Nanobody edits against a Microvirga DUF1579 protein

The target was a DUF1579 domain-containing protein from Microvirga: MKKFLCLAVALGITSSFAAGQVQALATWIGSWDYVLRHDQDGKPQAAFARLRGDNEALLWLTCSRMPVGEDLPEVVSMTAAVSQKSYLGPSAPRGRSTIYWFDDGSPELSYWVYRGRVGRLANSEQVSLFLKKLSGARSLVIELSNYRYETQRSEFQLNAADTKAVAERFRQDCRDIAGRVSADQSLIH

Starting nanobody, numbered sequentially: QVQLVESGGGLVQAGGSLKVSCAASGRLFDSDFMAWFRQAPGKEREFVSGILMPDIPFYADSVKGRFTISRDNTKNTVSLQMDSLKPEDTAVYYCAASSRISALGDGPSDYDYWGQGTQVTVSS

Backbone model:
Amino acid sequence: MKKFLCLAVALGITSSFAAGQVQALATWIGSWDYVLRHDQDGKPQAAFARLRGDNEALLWLTCSRMPVGEDLPEVVSMTAAVSQKSYLGPSAPRGRSTIYWFDDGSPELSYWVYRGRVGRLANSEQVSLFLKKLSGARSLVIELSNYRYETQRSEFQLNAADTKAVAERFRQDCRDIAGRVSADQSLIH
Amino acid sequence: QVQLVESGGGLVQAGGSLKVSCAASGRLFDSDFMAWFRQAPGKEREFVSGILMPDIPFYADSVKGRFTISRDNTKNTVSLQMDSLKPEDTAVYYCAASSRISALGDGPSDYDYWGQGTQVTVSS
């Protein structure tokens, strides 16, 4: 029993240790779950942060390298997303009007892309701004609407120090995923 | 309680294509991780592909570029399109689901729900 401490400490995660297999380690930053996934060459491939809200809502931050075709370079996708239990249906590709606010602040309006029970913000500039506001707040309320304009409200309590730490790690990991991995972080494999 | 039922397996010649599908019933959210595993005779069950939310796919290196996972949120269905099939792809293919973030690893012990499997056979 070598170093399966990651298994026991990180919610009982069972890690597969074989040549060429992808490995992921889950950890916690306060109430946030955090996973950094590496490819078989030991380079960061994807980062996921997740926070539970009310009524089974989940707030996701995701950054991943994604293949787009056999002869095309991978693209990096950075998103914020809210999943919740009510069916919303698909939006148009440019999204559906979505209202949210932090703390006692004014409501904000932007376009989020809906699929099933998920609303997703995928423009990287907008995600970066969302992260900055999230790091400074104690609460987030977001209202997602279905095709009949019936709204579903999701509420998240934010610990400022924990959320700041998650945002800092997520930004750094997303930079590493995007292509500075070998210069800044040695390949341990 | 979630039930998973696979379909679409069969016999195909090498170089051919096949699509397997998994229908889920019960309380499975779009945010849950769904995956395909496979088990060849005499081998351990291995990760093939997974999908987080409708649009974040993962692939084992042995199938990357040949297999495509997709998720239909309206029918609670996950599909695996398998192209350029090789005899080495012969196995029982299992659908699995988990709400645990640890399932973003490749280990079958992180998955709570399993289908009965569907046989895929690739002849020379």

All structures and binding changes were computed, and none was checked by experiment.

The first step combined I101R and L104P in CDR3. I101 lay against target D33, V35 and R50, while L104 touched target V35 and F48 and formed a backbone hydrogen bond with R37. The predicted effect was negative, and the starting sequence remained the working design. The variant could not be placed reliably. Arginine may have been repelled by target R50, or proline may have distorted the loop.

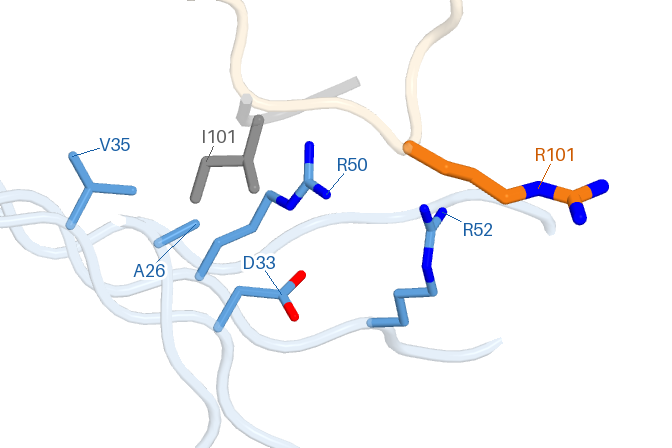
I101R overlaid on the earlier pose near target D33, V35 and R50, with the old side chain gray, the new one orange and target residues blue. Each close-up shows one of several predicted models, with close polar atoms joined by dashes; the discussion ignores those that don't recur across predictions.

Step 2, S102E, changed a CDR3 serine that touched target I13. The edit was expected to reduce affinity sharply and was dropped. No dependable pose emerged, possibly because a larger, charged side chain suited this nonpolar neighbor poorly.

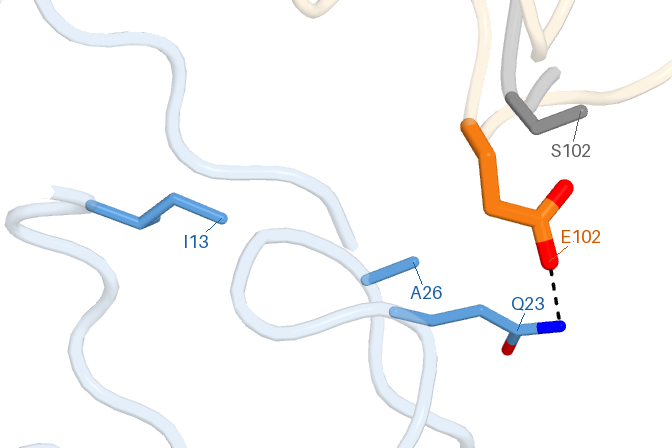
S102E with target I13, Q23 and A26.

Step 3 introduced D55Y and I56E into CDR2, where D55 formed salt bridges with target R115 and R120 and I56 rested on target F48. The modelled interaction became much weaker, and neither edit was kept. The pose was uncertain, but losing the arginines' acidic partner and putting a charge beside an aromatic ring were both plausible costs.

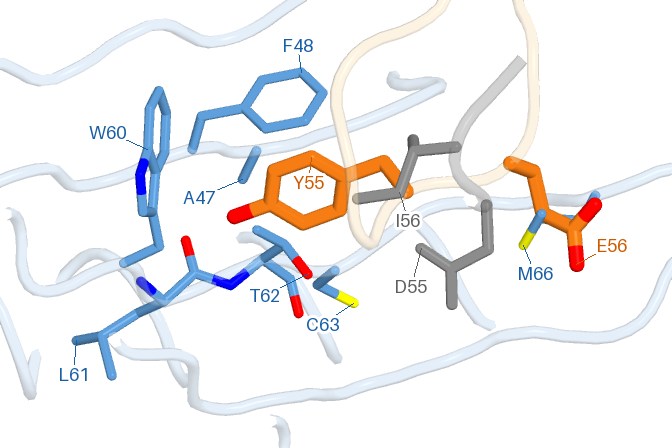
D55Y and I56E overlaid on the earlier pose near target F48, W60, T62 and M66.

Step 4 paired D30S in CDR1 with F58V in CDR2. D30 held target R117 through a salt bridge and a hydrogen bond to its backbone, and F58 lay against target R37 and F48. The variant was predicted to bind far more weakly and was discarded. It had no reliable pose, and the loss of charge could not be separated from the loss of aromatic surface.

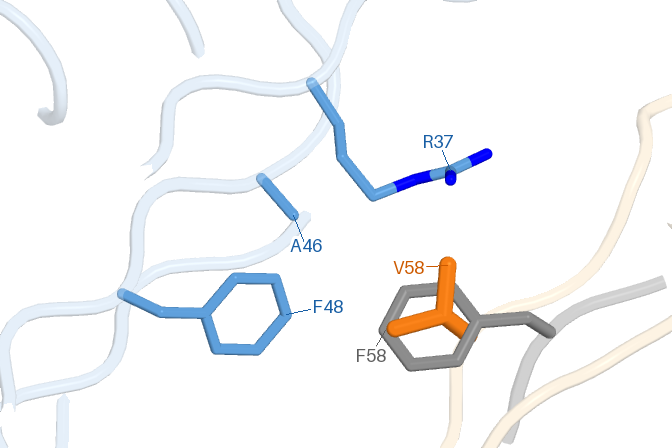
F58V with target R37, A46 and F48.

In step 5, I101P replaced the isoleucine beside target D33, V35 and R50. Predicted affinity was essentially unchanged, so the working design stood. Proline still touched D33 and R50 but not V35. The pose shifted, and new contacts in CDR2, including binder P54 against target R120, may have offset losses such as those at target F48.

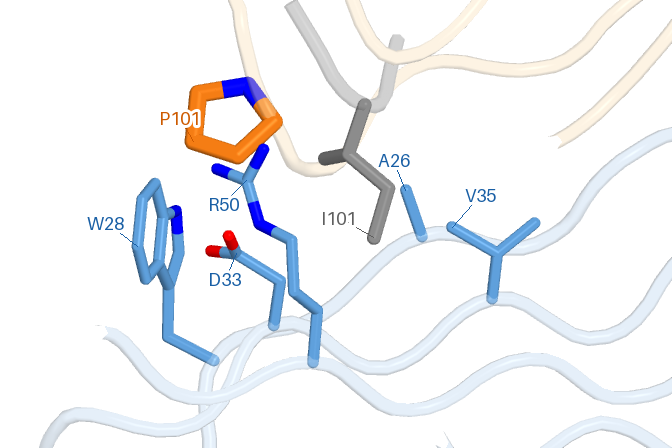
I101P with target D33, V35 and R50.

Step 6, D55E, lengthened the acid that bridged target R115 and R120. It was expected to enhance affinity and entered the working design. E55 kept the salt bridge to R115 and also lay against that residue, but no longer bridged R120. The extra methylene may have allowed a better fit to R115, although contacts also changed elsewhere in CDR1 and CDR2.

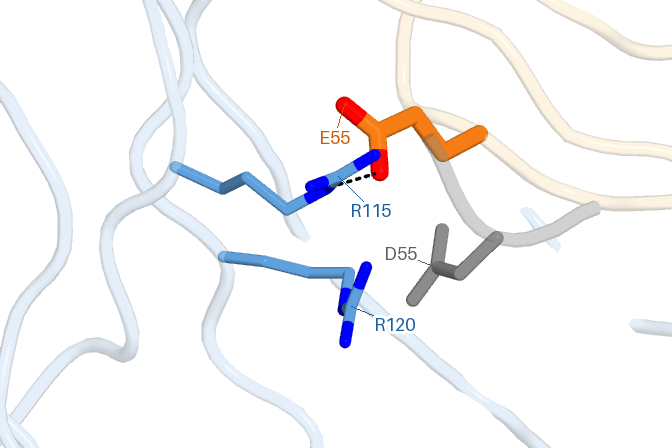
D55E with target R115 and R120.

Step 7 tested I101L, where the isoleucine now touched target D33 and R50. The predicted effect was neutral, and the edit was not adopted. Leucine also reached target V35, but binder M53 left target W60 and some CDR1 contacts disappeared, so gains and losses may have cancelled.

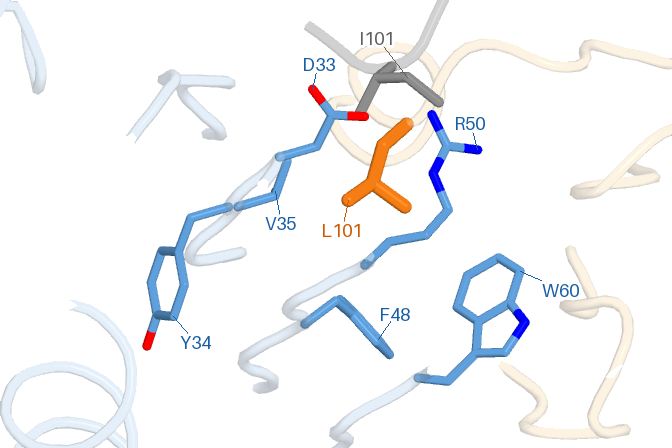
I101L with target D33, V35, R50 and W60.

Step 8, S102A, removed the hydroxyl from a serine that now rested on target W28. The modelled interaction stayed about as strong, and serine was retained. Alanine only grazed target A24, A26 and V35, suggesting that the hydroxyl had contributed little.

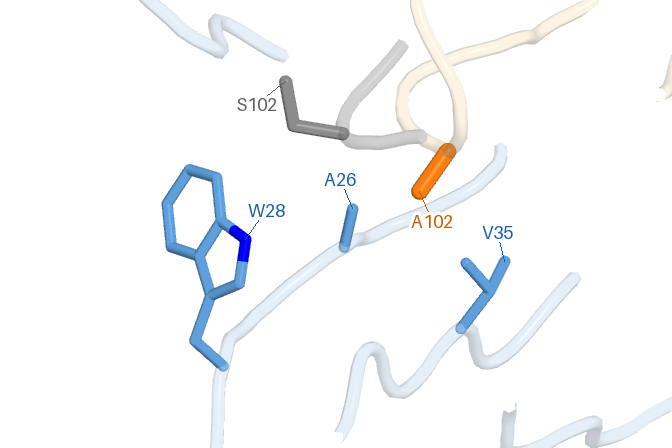
S102A with target A26, W28 and V35.

Step 9 combined F58W and S102R. F58 touched target R37 and A46, and S102 touched target W28. The pair was expected to hurt and was set aside. W58 kept R37 but lost A46, while R102 stayed against W28. The added bulk found no new partners, and either side chain may have been too large.

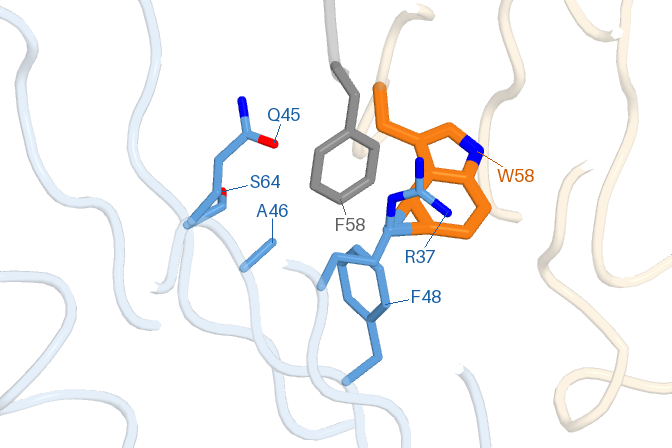
F58W with target R37, Q45, A46 and F48.

Step 10 joined S31D in CDR1 with I101L. S31 had no consistent target contact, and I101 touched target D33 and R50. The variant was predicted to bind much more tightly and became the working design. D31 lay against target L58 and W60, and L101 added target V35 and W60. Binder R27 regained a salt bridge with target E56, D30 its hydrogen bond to the target R117 backbone, and I56 its contact with target F48. Because I101L alone had been neutral, the gain probably came from S31D, alone or in cooperation with the leucine. Nonpolar neighbors did not explain why an acid suited this position.

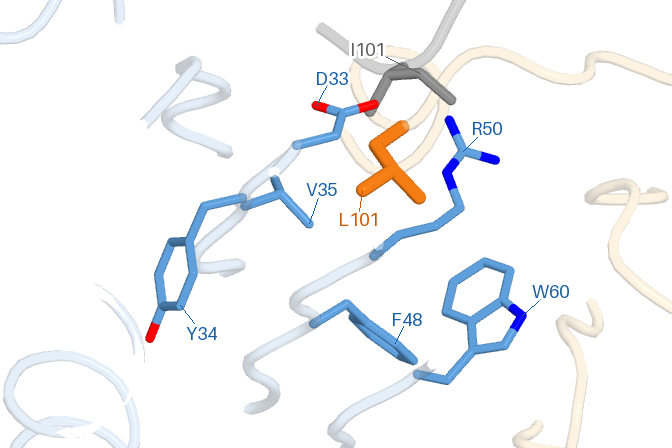
I101L, made together with S31D, with target D33, V35, R50 and W60.

Step 11, D106G, removed a CDR3 side chain that touched target V22 and formed a salt bridge with target R37. The predicted effect was strongly negative, and aspartate was retained. Glycine made no lasting contact, and binder L104 lost target V35. The charge pair had probably anchored the loop, which glycine may also have made more flexible.

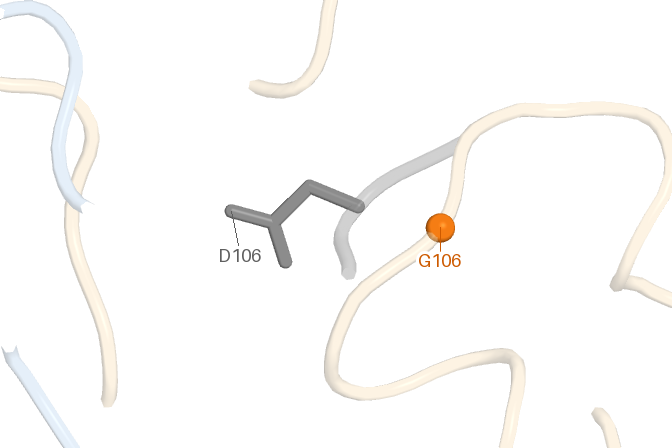
D106G, with the old binder overlaid on the new pose and no target residue near enough to draw.

Step 12 made P54E in CDR2 together with D106G. P54 rested on target R120, and D106 engaged target V22 and R37. The modelled interaction weakened, and both edits were dropped. G106 again lacked a steady partner, while E54 formed a salt bridge with target R115 and binder E55 stopped packing against it. The predicted loss was smaller than with D106G alone, so P54E may have partly compensated.

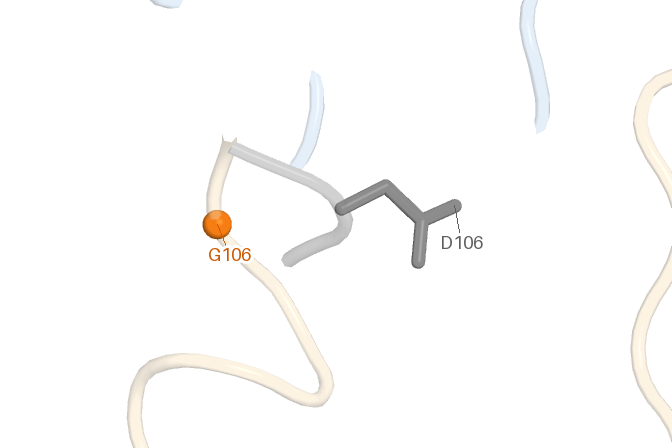
D106G, made together with P54E, with the old binder overlaid on the new pose and no target residue in drawing range.

Step 13 combined D30E with S99R in CDR3. D30 touched target R117 and hydrogen-bonded to its backbone, while the S99 backbone bonded to target R50. No appreciable change in affinity was predicted, and the working design was left alone. E30 kept its hydrogen bond and added a salt bridge with R117 and contact with target G116. R99 preserved the bond to R50, as a main-chain contact would allow.

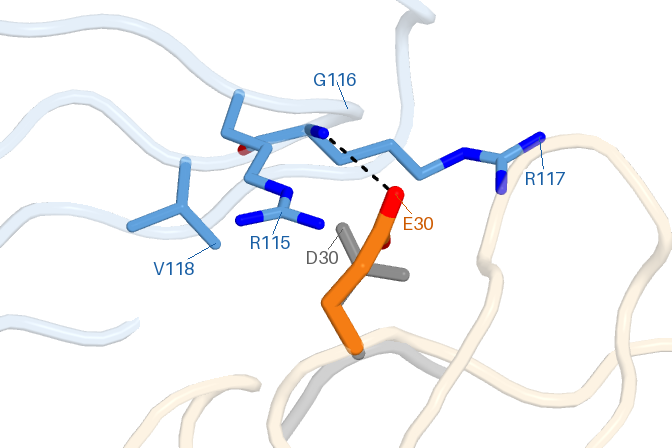
D30E with target R115, G116, R117 and V118.

In step 14, S99P replaced the serine whose backbone bonded to target R50. It was expected to reduce affinity greatly and was not kept. That bond survived, so the local contact did not explain the result. Binder R27 lost target E56 and binder P57 lost target M66, perhaps because proline constrained CDR3 and altered how the nanobody sat.

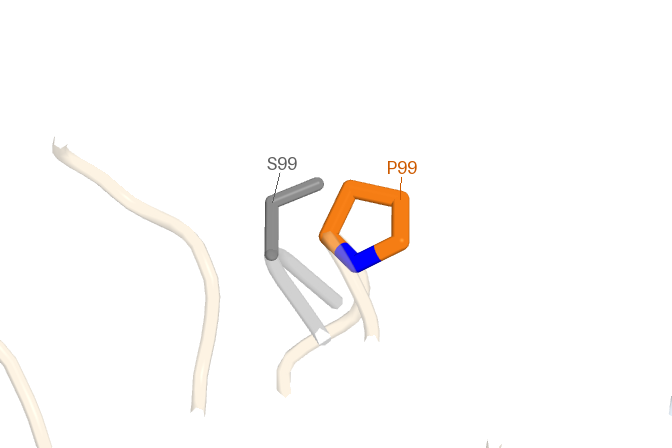
S99P, with no target residue near enough to draw.

Step 15 paired F58D with L104I. F58 lay against target R37, Q45, A46 and F48, and L104 touched target V35 and F48 while its backbone bonded to R37. Much weaker binding was predicted, and both edits were discarded. The variant could not be positioned with confidence. Losing the broad aromatic contact was a plausible cause, but the altered branching at position 104 could also have mattered.

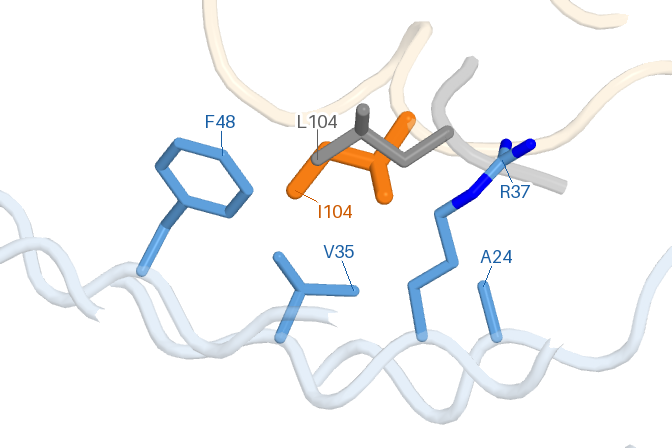
L104I overlaid on the earlier pose near target A24, V35, R37 and F48.

Step 16 tested D30E alone, changing the aspartate that touched target R117 and bonded to its backbone. The edit was expected to hurt and was not adopted. E30 gained a salt bridge with R117 but lost the hydrogen bond, which may have mattered more. Alongside S99R, that bond had survived and predicted affinity had held, suggesting that the arginine offset the cost.

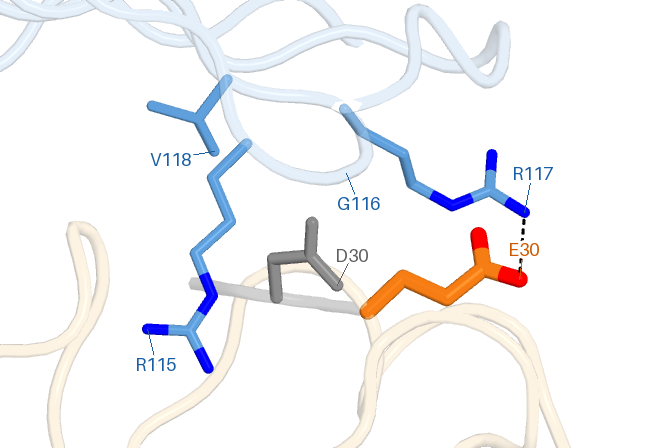
D30E as a single edit, with target R115, G116, R117 and V118.

The best design came from step 10 and carried S31D, D55E and I101L. It was predicted to bind far more tightly than the starting nanobody, with a confidently modelled interface.

Final sequence: QVQLVESGGGLVQAGGSLKVSCAASGRLFDDDFMAWFRQAPGKEREFVSGILMPEIPFYADSVKGRFTISRDNTKNTVSLQMDSLKPEDTAVYYCAASSRLSALGDGPSDYDYWGQGTQVTVSS

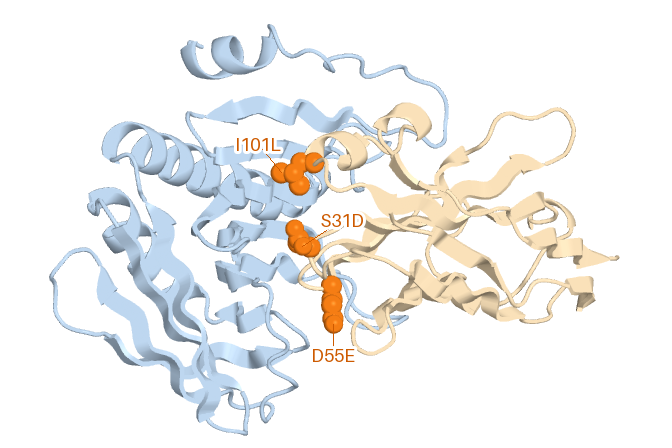
The final complex, with the target pale blue, the binder pale orange and the side chains changed by S31D, D55E and I101L as orange spheres.

Overall, the predictions favored a binder that covered target V35, F48 and W60 with nonpolar side chains and met the surrounding arginines with acids. Binder L52, M53, I56, F58, L101 and L104 supplied that cover, although the edits at 56, 58 and 104 were made only in pairs, and 52 and 53 went untested. Among the acids, the predictions favored glutamate at 55 for target R115, aspartate at 106 for target R37, and the shorter aspartate at 30 for the target R117 backbone. Aspartate at 31, together with leucine at 101 beside target W60, gave the largest predicted gain.

Position 101 also tolerated isoleucine or proline in the models, and position 102 accepted serine or alanine. The predictions argued against glutamate at 102, proline at 99 and glycine at 106 and, less certainly, against removing the acids at 30 and 55 or replacing the nonpolar interface residues with charged ones.